Target, a DUF3387 domain-containing protein: MAKKGKTDPTPTEAQVEQYEMLYPILTNLLVETKELSKKKPDNPLNKLKVQMVNKILLQVKDVLANDPALQFLDMLDDETLPSNSDAVFIIAQYEAAMEQFRSKHYYQDKNTYKMRWHTK

Starting nanobody, numbered sequentially along the chain: QVQLVESGGRLVQTGGSLRLSCAASGDTSGVYNQGWFRQAPGKEREFVAAIVVVLGITYYADSVAGRFTISRDNAKNTVALQMNSLKPEDTAIYYCAASFAVFFDLGYHYWGQGTQVTVSS

All structures and binding effects described here were computed, and none was measured.

## Trial 1: Positions 55 and 59

The starting nanobody was the first template, the running best design on which mutations were made. Its CDR2 received two: leucine 55 to serine and tyrosine 59 to leucine. Leu55 had rested on target Met21, Leu22 and Ile25, while Tyr59 lay against target Met52 and Lys55 and hydrogen-bonded to the Met52 backbone.

Computed binding hardly changed, and the template was kept. Ser55 retained only Met21, Leu59 met target Leu48, Gln51 and Lys55, and binder Phe103 lost Met52. The new contacts may have offset the losses.

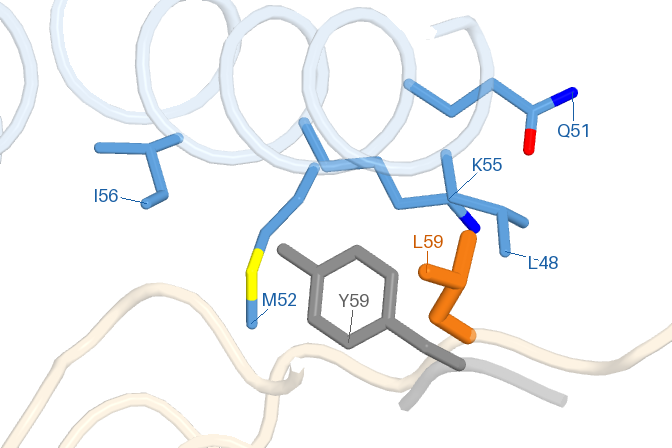
Tyrosine 59 to leucine near target Leu48, Gln51, Met52 and Lys55, with the old side chain gray, the new one orange and target residues blue. Only one of the repeated predictions is pictured each time, with dashes for its possible hydrogen bonds; the description keeps to bonds found in a majority of the models.

## Trial 2: Positions 59 and 103

Tyrosine 59 to aspartate was paired with phenylalanine 103 to tryptophan in CDR3. Tyr59 had covered target Met52 and Lys55. Phe103 had sat among target Leu29, Glu32, Lys49, Met52 and Val53, with a backbone hydrogen bond to Glu32.

The calculation disfavored the pair and gave no reliable pose. A charge beside Met52 or an oversized ring at 103 could have been responsible.

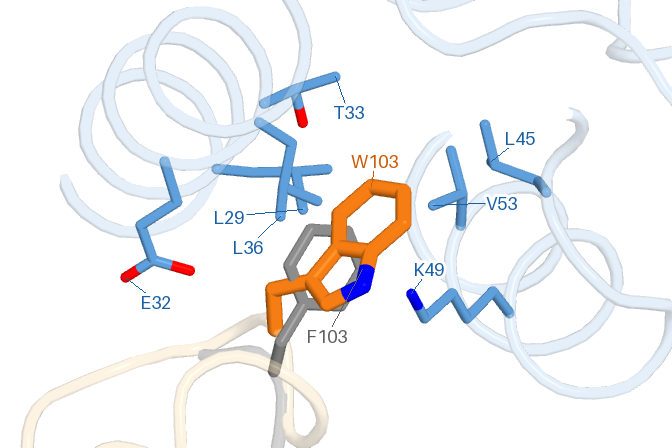
Phenylalanine 103 to tryptophan among target Leu29, Glu32, Lys49 and Val53.

## Trial 3: Position 103

Phenylalanine 103 to leucine placed a smaller hydrophobic side chain in the same target pocket, around Leu29 and Val53.

The variant was expected to bind about as well as the template, which stayed. Leu103 kept target Leu29, Lys49 and the backbone bond to Glu32, while binder Leu106 gained target Leu36. An aromatic ring appeared dispensable here.

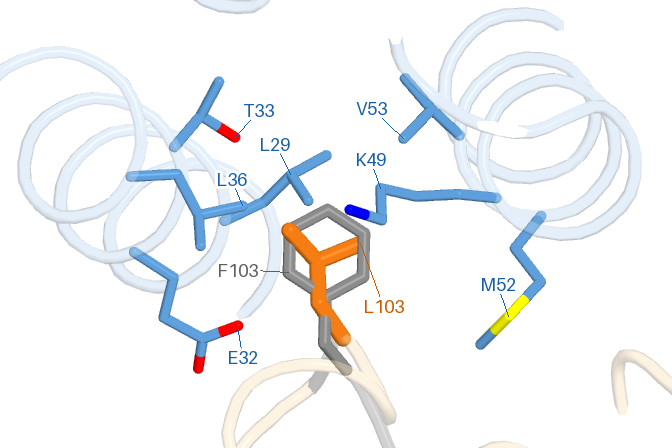
Phenylalanine 103 to leucine beside target Leu29, Glu32, Lys49 and Met52.

## Trial 4: Position 102

Valine 102 to threonine altered a CDR3 residue that touched target Ile25 and made a backbone hydrogen bond to target Glu32.

Computed binding went down sharply, and the complex could not be modelled with confidence. Threonine is close to valine in shape, so the likely cost was a hydroxyl group placed against a hydrophobic surface.

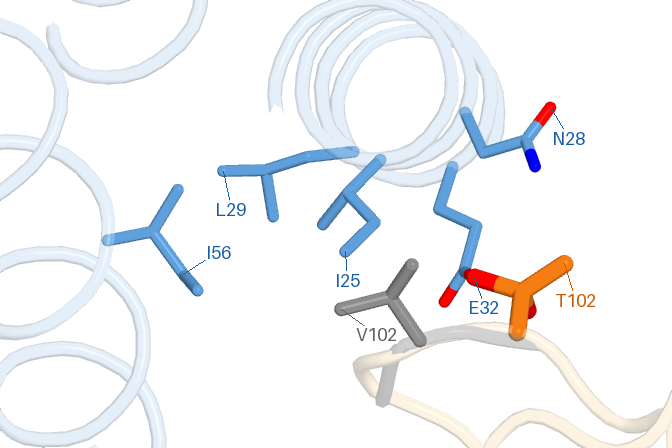
Valine 102 to threonine near target Ile25, Leu29 and Glu32.

## Trial 5: Positions 102 and 103

Valine 102 to tyrosine and phenylalanine 103 to tyrosine changed both the contact with target Ile25 and the occupant of the neighboring pocket.

This design was expected to be a much weaker binder. No dependable pose emerged, but added bulk and hydroxyl groups plausibly suited this largely nonpolar site poorly.

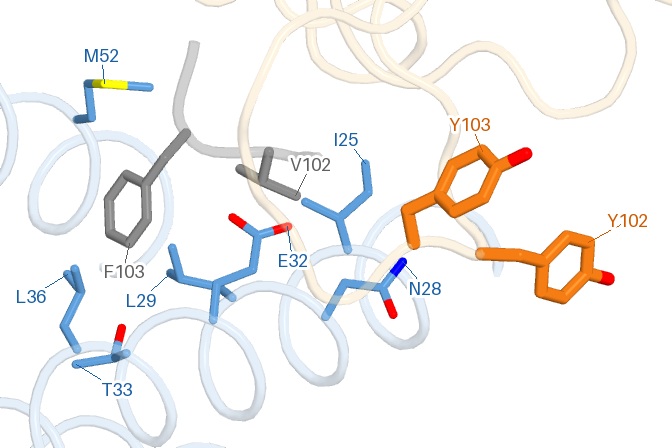
Valine 102 and phenylalanine 103 to tyrosine, laid onto the template's pose near target Ile25, Leu29 and Glu32.

## Trial 6: Position 54

Valine 54 to alanine shortened a CDR2 side chain that had leaned on target Met21.

Computed binding went up, and the variant became the template. Ala54 only grazed target Met21 and Ile25, so its contacts did not explain the gain.

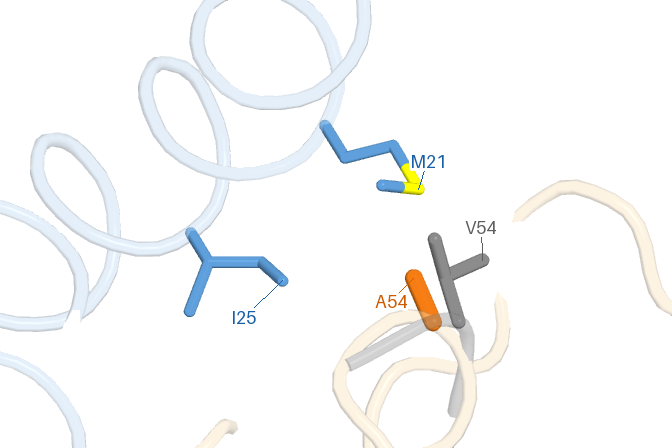
Valine 54 to alanine beside target Met21 and Ile25.

## Trial 7: Position 55

Leucine 55 to arginine introduced a charge where the new template touched target Leu22, Ile25 and Gln59.

The mutation was disfavored by the calculation. Arg55 lay along target Met21 and Leu22 and hydrogen-bonded to Gln59, but left Ile25, and several CDR3 contacts rearranged. Since serine had been tolerated here in a double mutant, arginine's size or charge seemed a likelier cause than the loss of leucine.

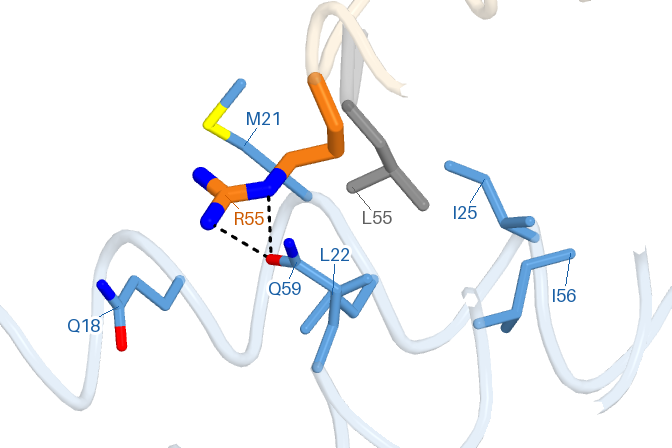
Leucine 55 to arginine near target Met21, Leu22, Ile25 and Gln59.

## Trial 8: Position 102

Valine 102 to threonine was repeated on the Ala54 template, where the valine still contacted target Ile25 and Glu32.

Once more, computed binding fell steeply and no trustworthy pose was found. The repeat strengthened the inference that this position needed a nonpolar side chain.

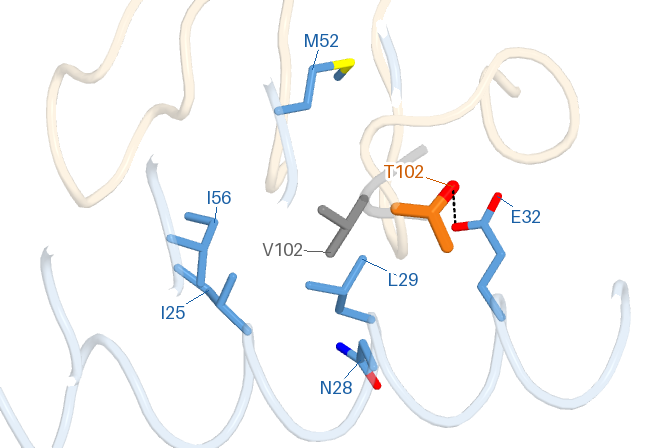
Valine 102 to threonine among target Ile25, Leu29, Glu32 and Ile56.

## Trial 9: Positions 57 and 103

Isoleucine 57 to asparagine, in CDR2, accompanied phenylalanine 103 to glutamate. Ile57 had lain across target Lys55, Ile56 and Gln59, and the pocket around Phe103 now also included target Thr33 and Leu36.

The calculation strongly disfavored the variant and could not place it reliably. Both mutations removed hydrophobic surface, and a buried carboxylate near target Glu32 may have added repulsion.

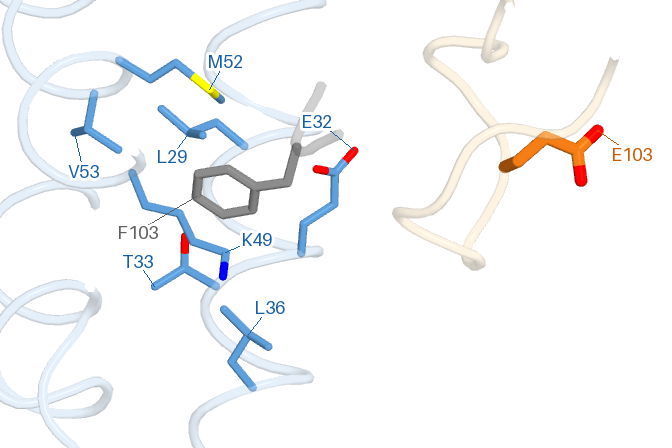
Phenylalanine 103 to glutamate, laid onto the template's pose near target Leu29, Glu32 and Lys49.

## Trial 10: Position 103

Phenylalanine 103 to leucine was tried on the Ala54 template, replacing the ring that reached target Thr33, Leu36 and Val53.

Computed binding stayed about level, and phenylalanine was retained. Leu103 lost those contacts but held target Leu29, Glu32, Lys49 and Met52, while binder Leu55 gained target Ile56. Partial hydrophobic filling of the pocket apparently sufficed.

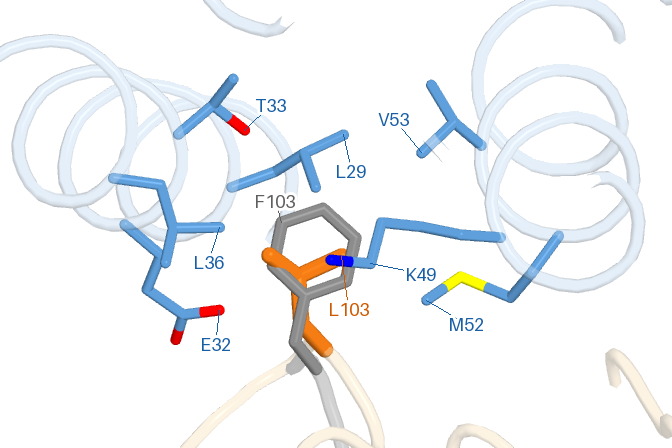
Phenylalanine 103 to leucine among target Leu29, Glu32, Leu36 and Met52.

## Trial 11: Positions 102 and 106

Valine 102 to leucine and leucine 106 to alanine were combined in CDR3. Their original side chains had touched target Ile25 and Glu32, respectively.

The result was expected to be a much stronger binder and became the template. Leu102 kept Ile25 and the backbone bond to Glu32 and also reached target Leu29, whereas Ala106 made no lasting contact. Binder Val52 gained target Met52, and Leu55 gained target Met21 and Ile56, although some contacts lapsed, including binder Tyr32's hydrogen bond to target Asn28. Fuller hydrophobic packing at 102 was a plausible reason, but neither mutation was tested alone.

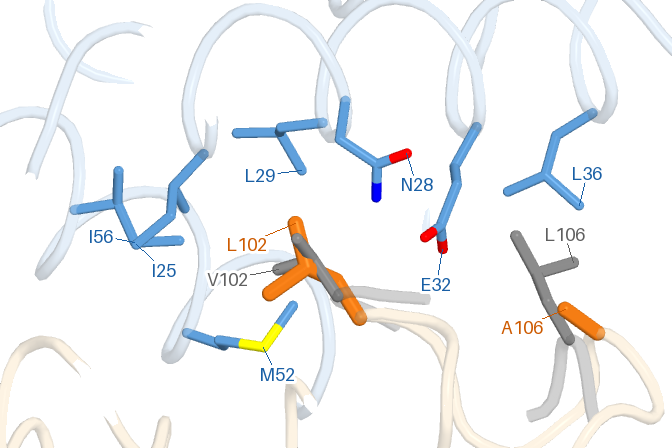
Valine 102 to leucine and leucine 106 to alanine near target Ile25, Leu29, Glu32 and Leu36.

## Trial 12: Positions 32 and 108

Tyrosine 32 to lysine in CDR1 came with tyrosine 108 to proline in CDR3. Tyr32 had rested on target Ile25 and Asn28, while Tyr108 had no consistent partner on the target.

The calculation favored neither design, so the template stood. Lys32 kept only Asn28, which binder Leu102 now touched too, and binder Leu55 lost a backbone bond to target Gln59. Neither tyrosine seemed essential.

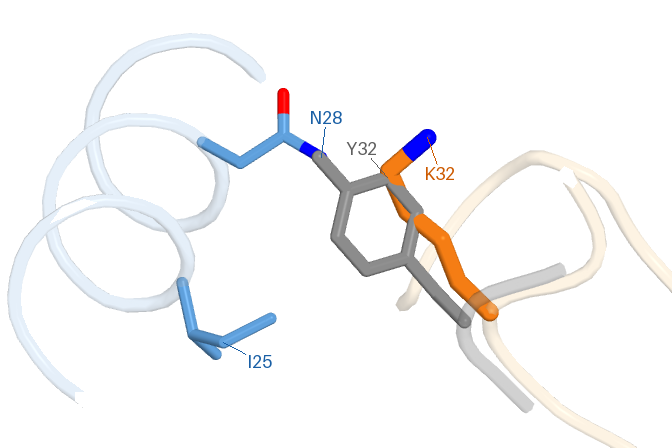
Tyrosine 32 to lysine beside target Ile25 and Asn28.

## Trial 13: Positions 102 and 103

Leucine 102 to tyrosine was joined by phenylalanine 103 to leucine. Leu102 had covered target Ile25 and Leu29, next to Phe103 in its pocket.

Computed binding dropped greatly. The nanobody shifted, Tyr102 moved to target Val31 and Glu32, and Leu103 kept only its backbone bond. Because leucine at 103 had been tolerated on earlier templates, the large, more polar tyrosine was the likelier cause.

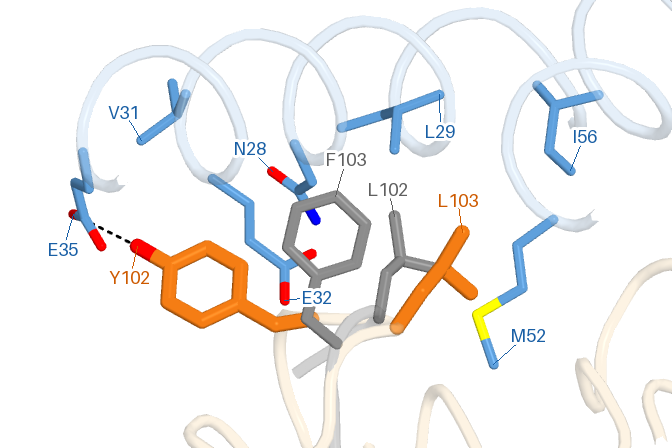
Leucine 102 to tyrosine and phenylalanine 103 to leucine near target Leu29, Val31 and Glu32.

## Trial 14: Positions 104 and 109

Phenylalanine 104 to tryptophan and histidine 109 to valine changed CDR3 residues that had no stable contact with the target in the template.

The pair was favored by the calculation and carried forward. Neither new residue engaged the target steadily, but binder Tyr59, Leu102 and Ala106 gained target Leu48, Asn28 and Glu32, respectively. An indirect effect on loop shape was possible, though it could not be assigned to either mutation.

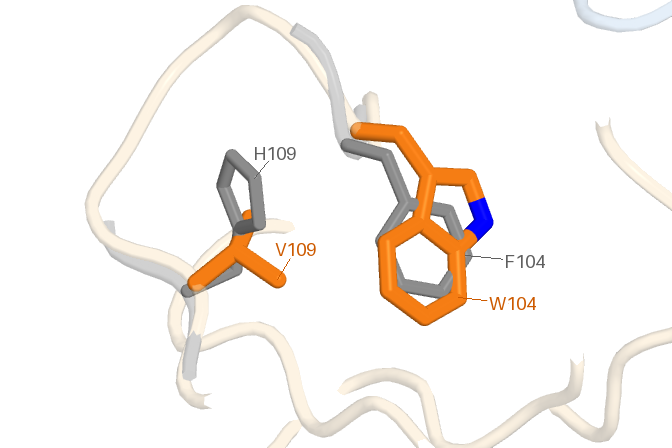
Phenylalanine 104 to tryptophan and histidine 109 to valine, with no target residue near enough to draw.

## Trial 15: Position 101

Alanine 101 to glycine removed the methyl group from a CDR3 residue that only brushed target Glu32.

Computed binding was essentially unchanged, and alanine stayed. Gly101 made the same marginal contact, suggesting that the methyl group contributed little.

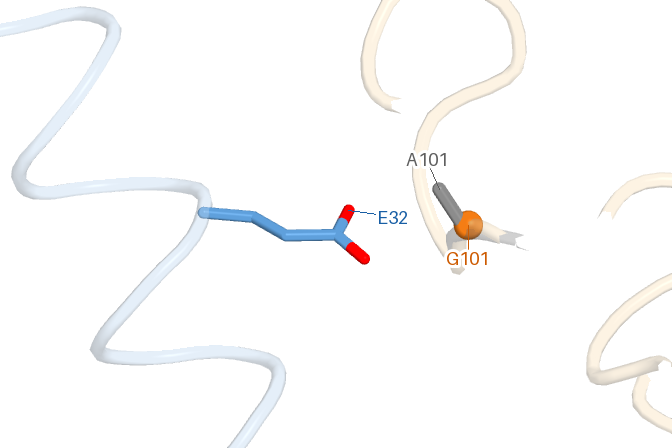
Alanine 101 to glycine beside target Glu32.

## Trial 16: Position 106

Alanine 106 to lysine put a long, positive side chain where a small one had sat against target Glu32.

A far weaker binder was expected from this change. Lys106 kept Glu32 and formed a salt bridge with target Glu35, but binder Val52 lost target Met52, and binder Tyr59 and Tyr60 lost target Gln51. The new ion pair may have come at the expense of the fit around CDR2.

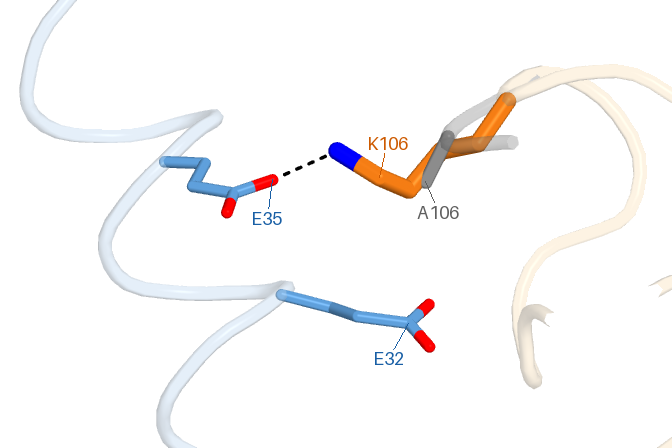
Alanine 106 to lysine near target Glu32 and Glu35.

## Trial 17: Positions 102 and 103

Leucine 102 to phenylalanine was combined with phenylalanine 103 to tyrosine. Leu102 had touched target Ile25, Asn28 and Leu29, and Phe103 had filled the adjoining pocket.

Computed binding went down, and the template was kept. Phe102 held Leu29 but traded Ile25 and Asn28 for target Met52, Val53 and Ile56, while Tyr103 hydrogen-bonded to target Thr33. Binder Leu55 and Ile57 both lost Ile56, so the ring at 102 may have displaced them, although the effects of the two mutations were not separated.

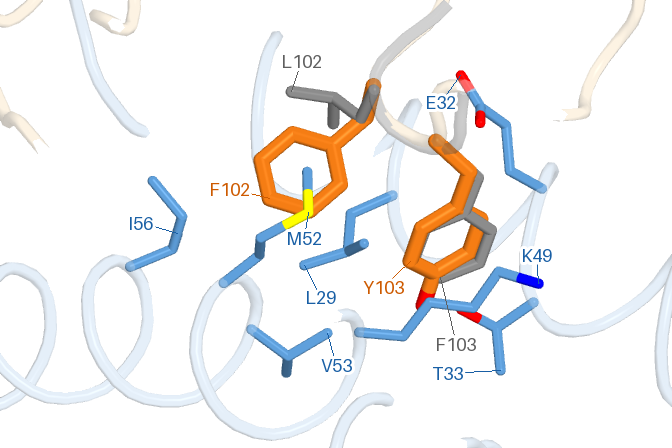
Leucine 102 to phenylalanine and phenylalanine 103 to tyrosine among target Leu29, Thr33, Met52 and Ile56.

## The best design and the target's preferences

The best design was the template from trial 14: QVQLVESGGRLVQTGGSLRLSCAASGDTSGVYNQGWFRQAPGKEREFVAAIVVALGITYYADSVAGRFTISRDNAKNTVALQMNSLKPEDTAIYYCAASFALFWDAGYVYWGQGTQVTVSS

It carried valine 54 to alanine, valine 102 to leucine, phenylalanine 104 to tryptophan, leucine 106 to alanine and histidine 109 to valine. It was expected to be a much stronger binder than the starting nanobody, and its interface was modelled with confidence.

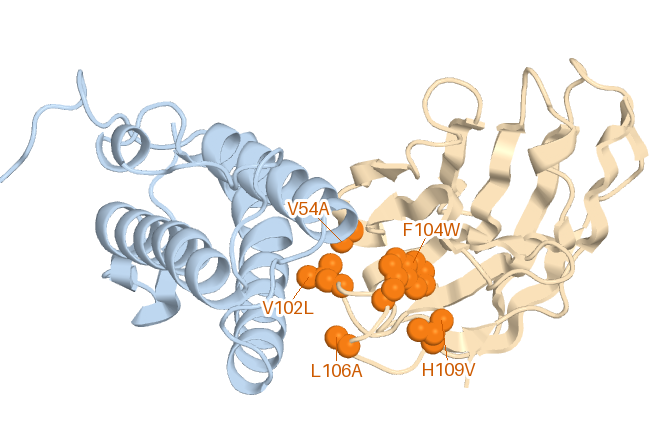
The final complex, with the target pale blue, the binder pale orange and the mutated side chains as orange spheres.

The predictions favored a hydrophobic center at binder positions 102 and 103, set against the target's helices and secured by backbone hydrogen bonds to target Glu32. Position 102 did best with an aliphatic side chain, leucine in the best design, on target Ile25 and Leu29. Position 103 accepted phenylalanine or leucine. In CDR2, Val52, Leu55, Ile57 and Tyr59 extended the packing, although 55 and 59 tolerated some change. Around this center, binder Thr58 and Tyr60 made backbone bonds to target Lys55 and Gln51, and binder Asp62 and Asp105 formed salt bridges with target Lys47 and Lys49, though none of these was tested by mutation.

The calculation also preferred alanine at 54 and, as parts of double mutations, alanine at 106, tryptophan at 104 and valine at 109. It disfavored threonine at 102, arginine at 55 and lysine at 106, along with every combination that put an aromatic ring at 102 or tryptophan, tyrosine or glutamate at 103. Overall, the predictions favored preserving a close nonpolar fit over adding a hydrogen bond or salt bridge that disturbed it.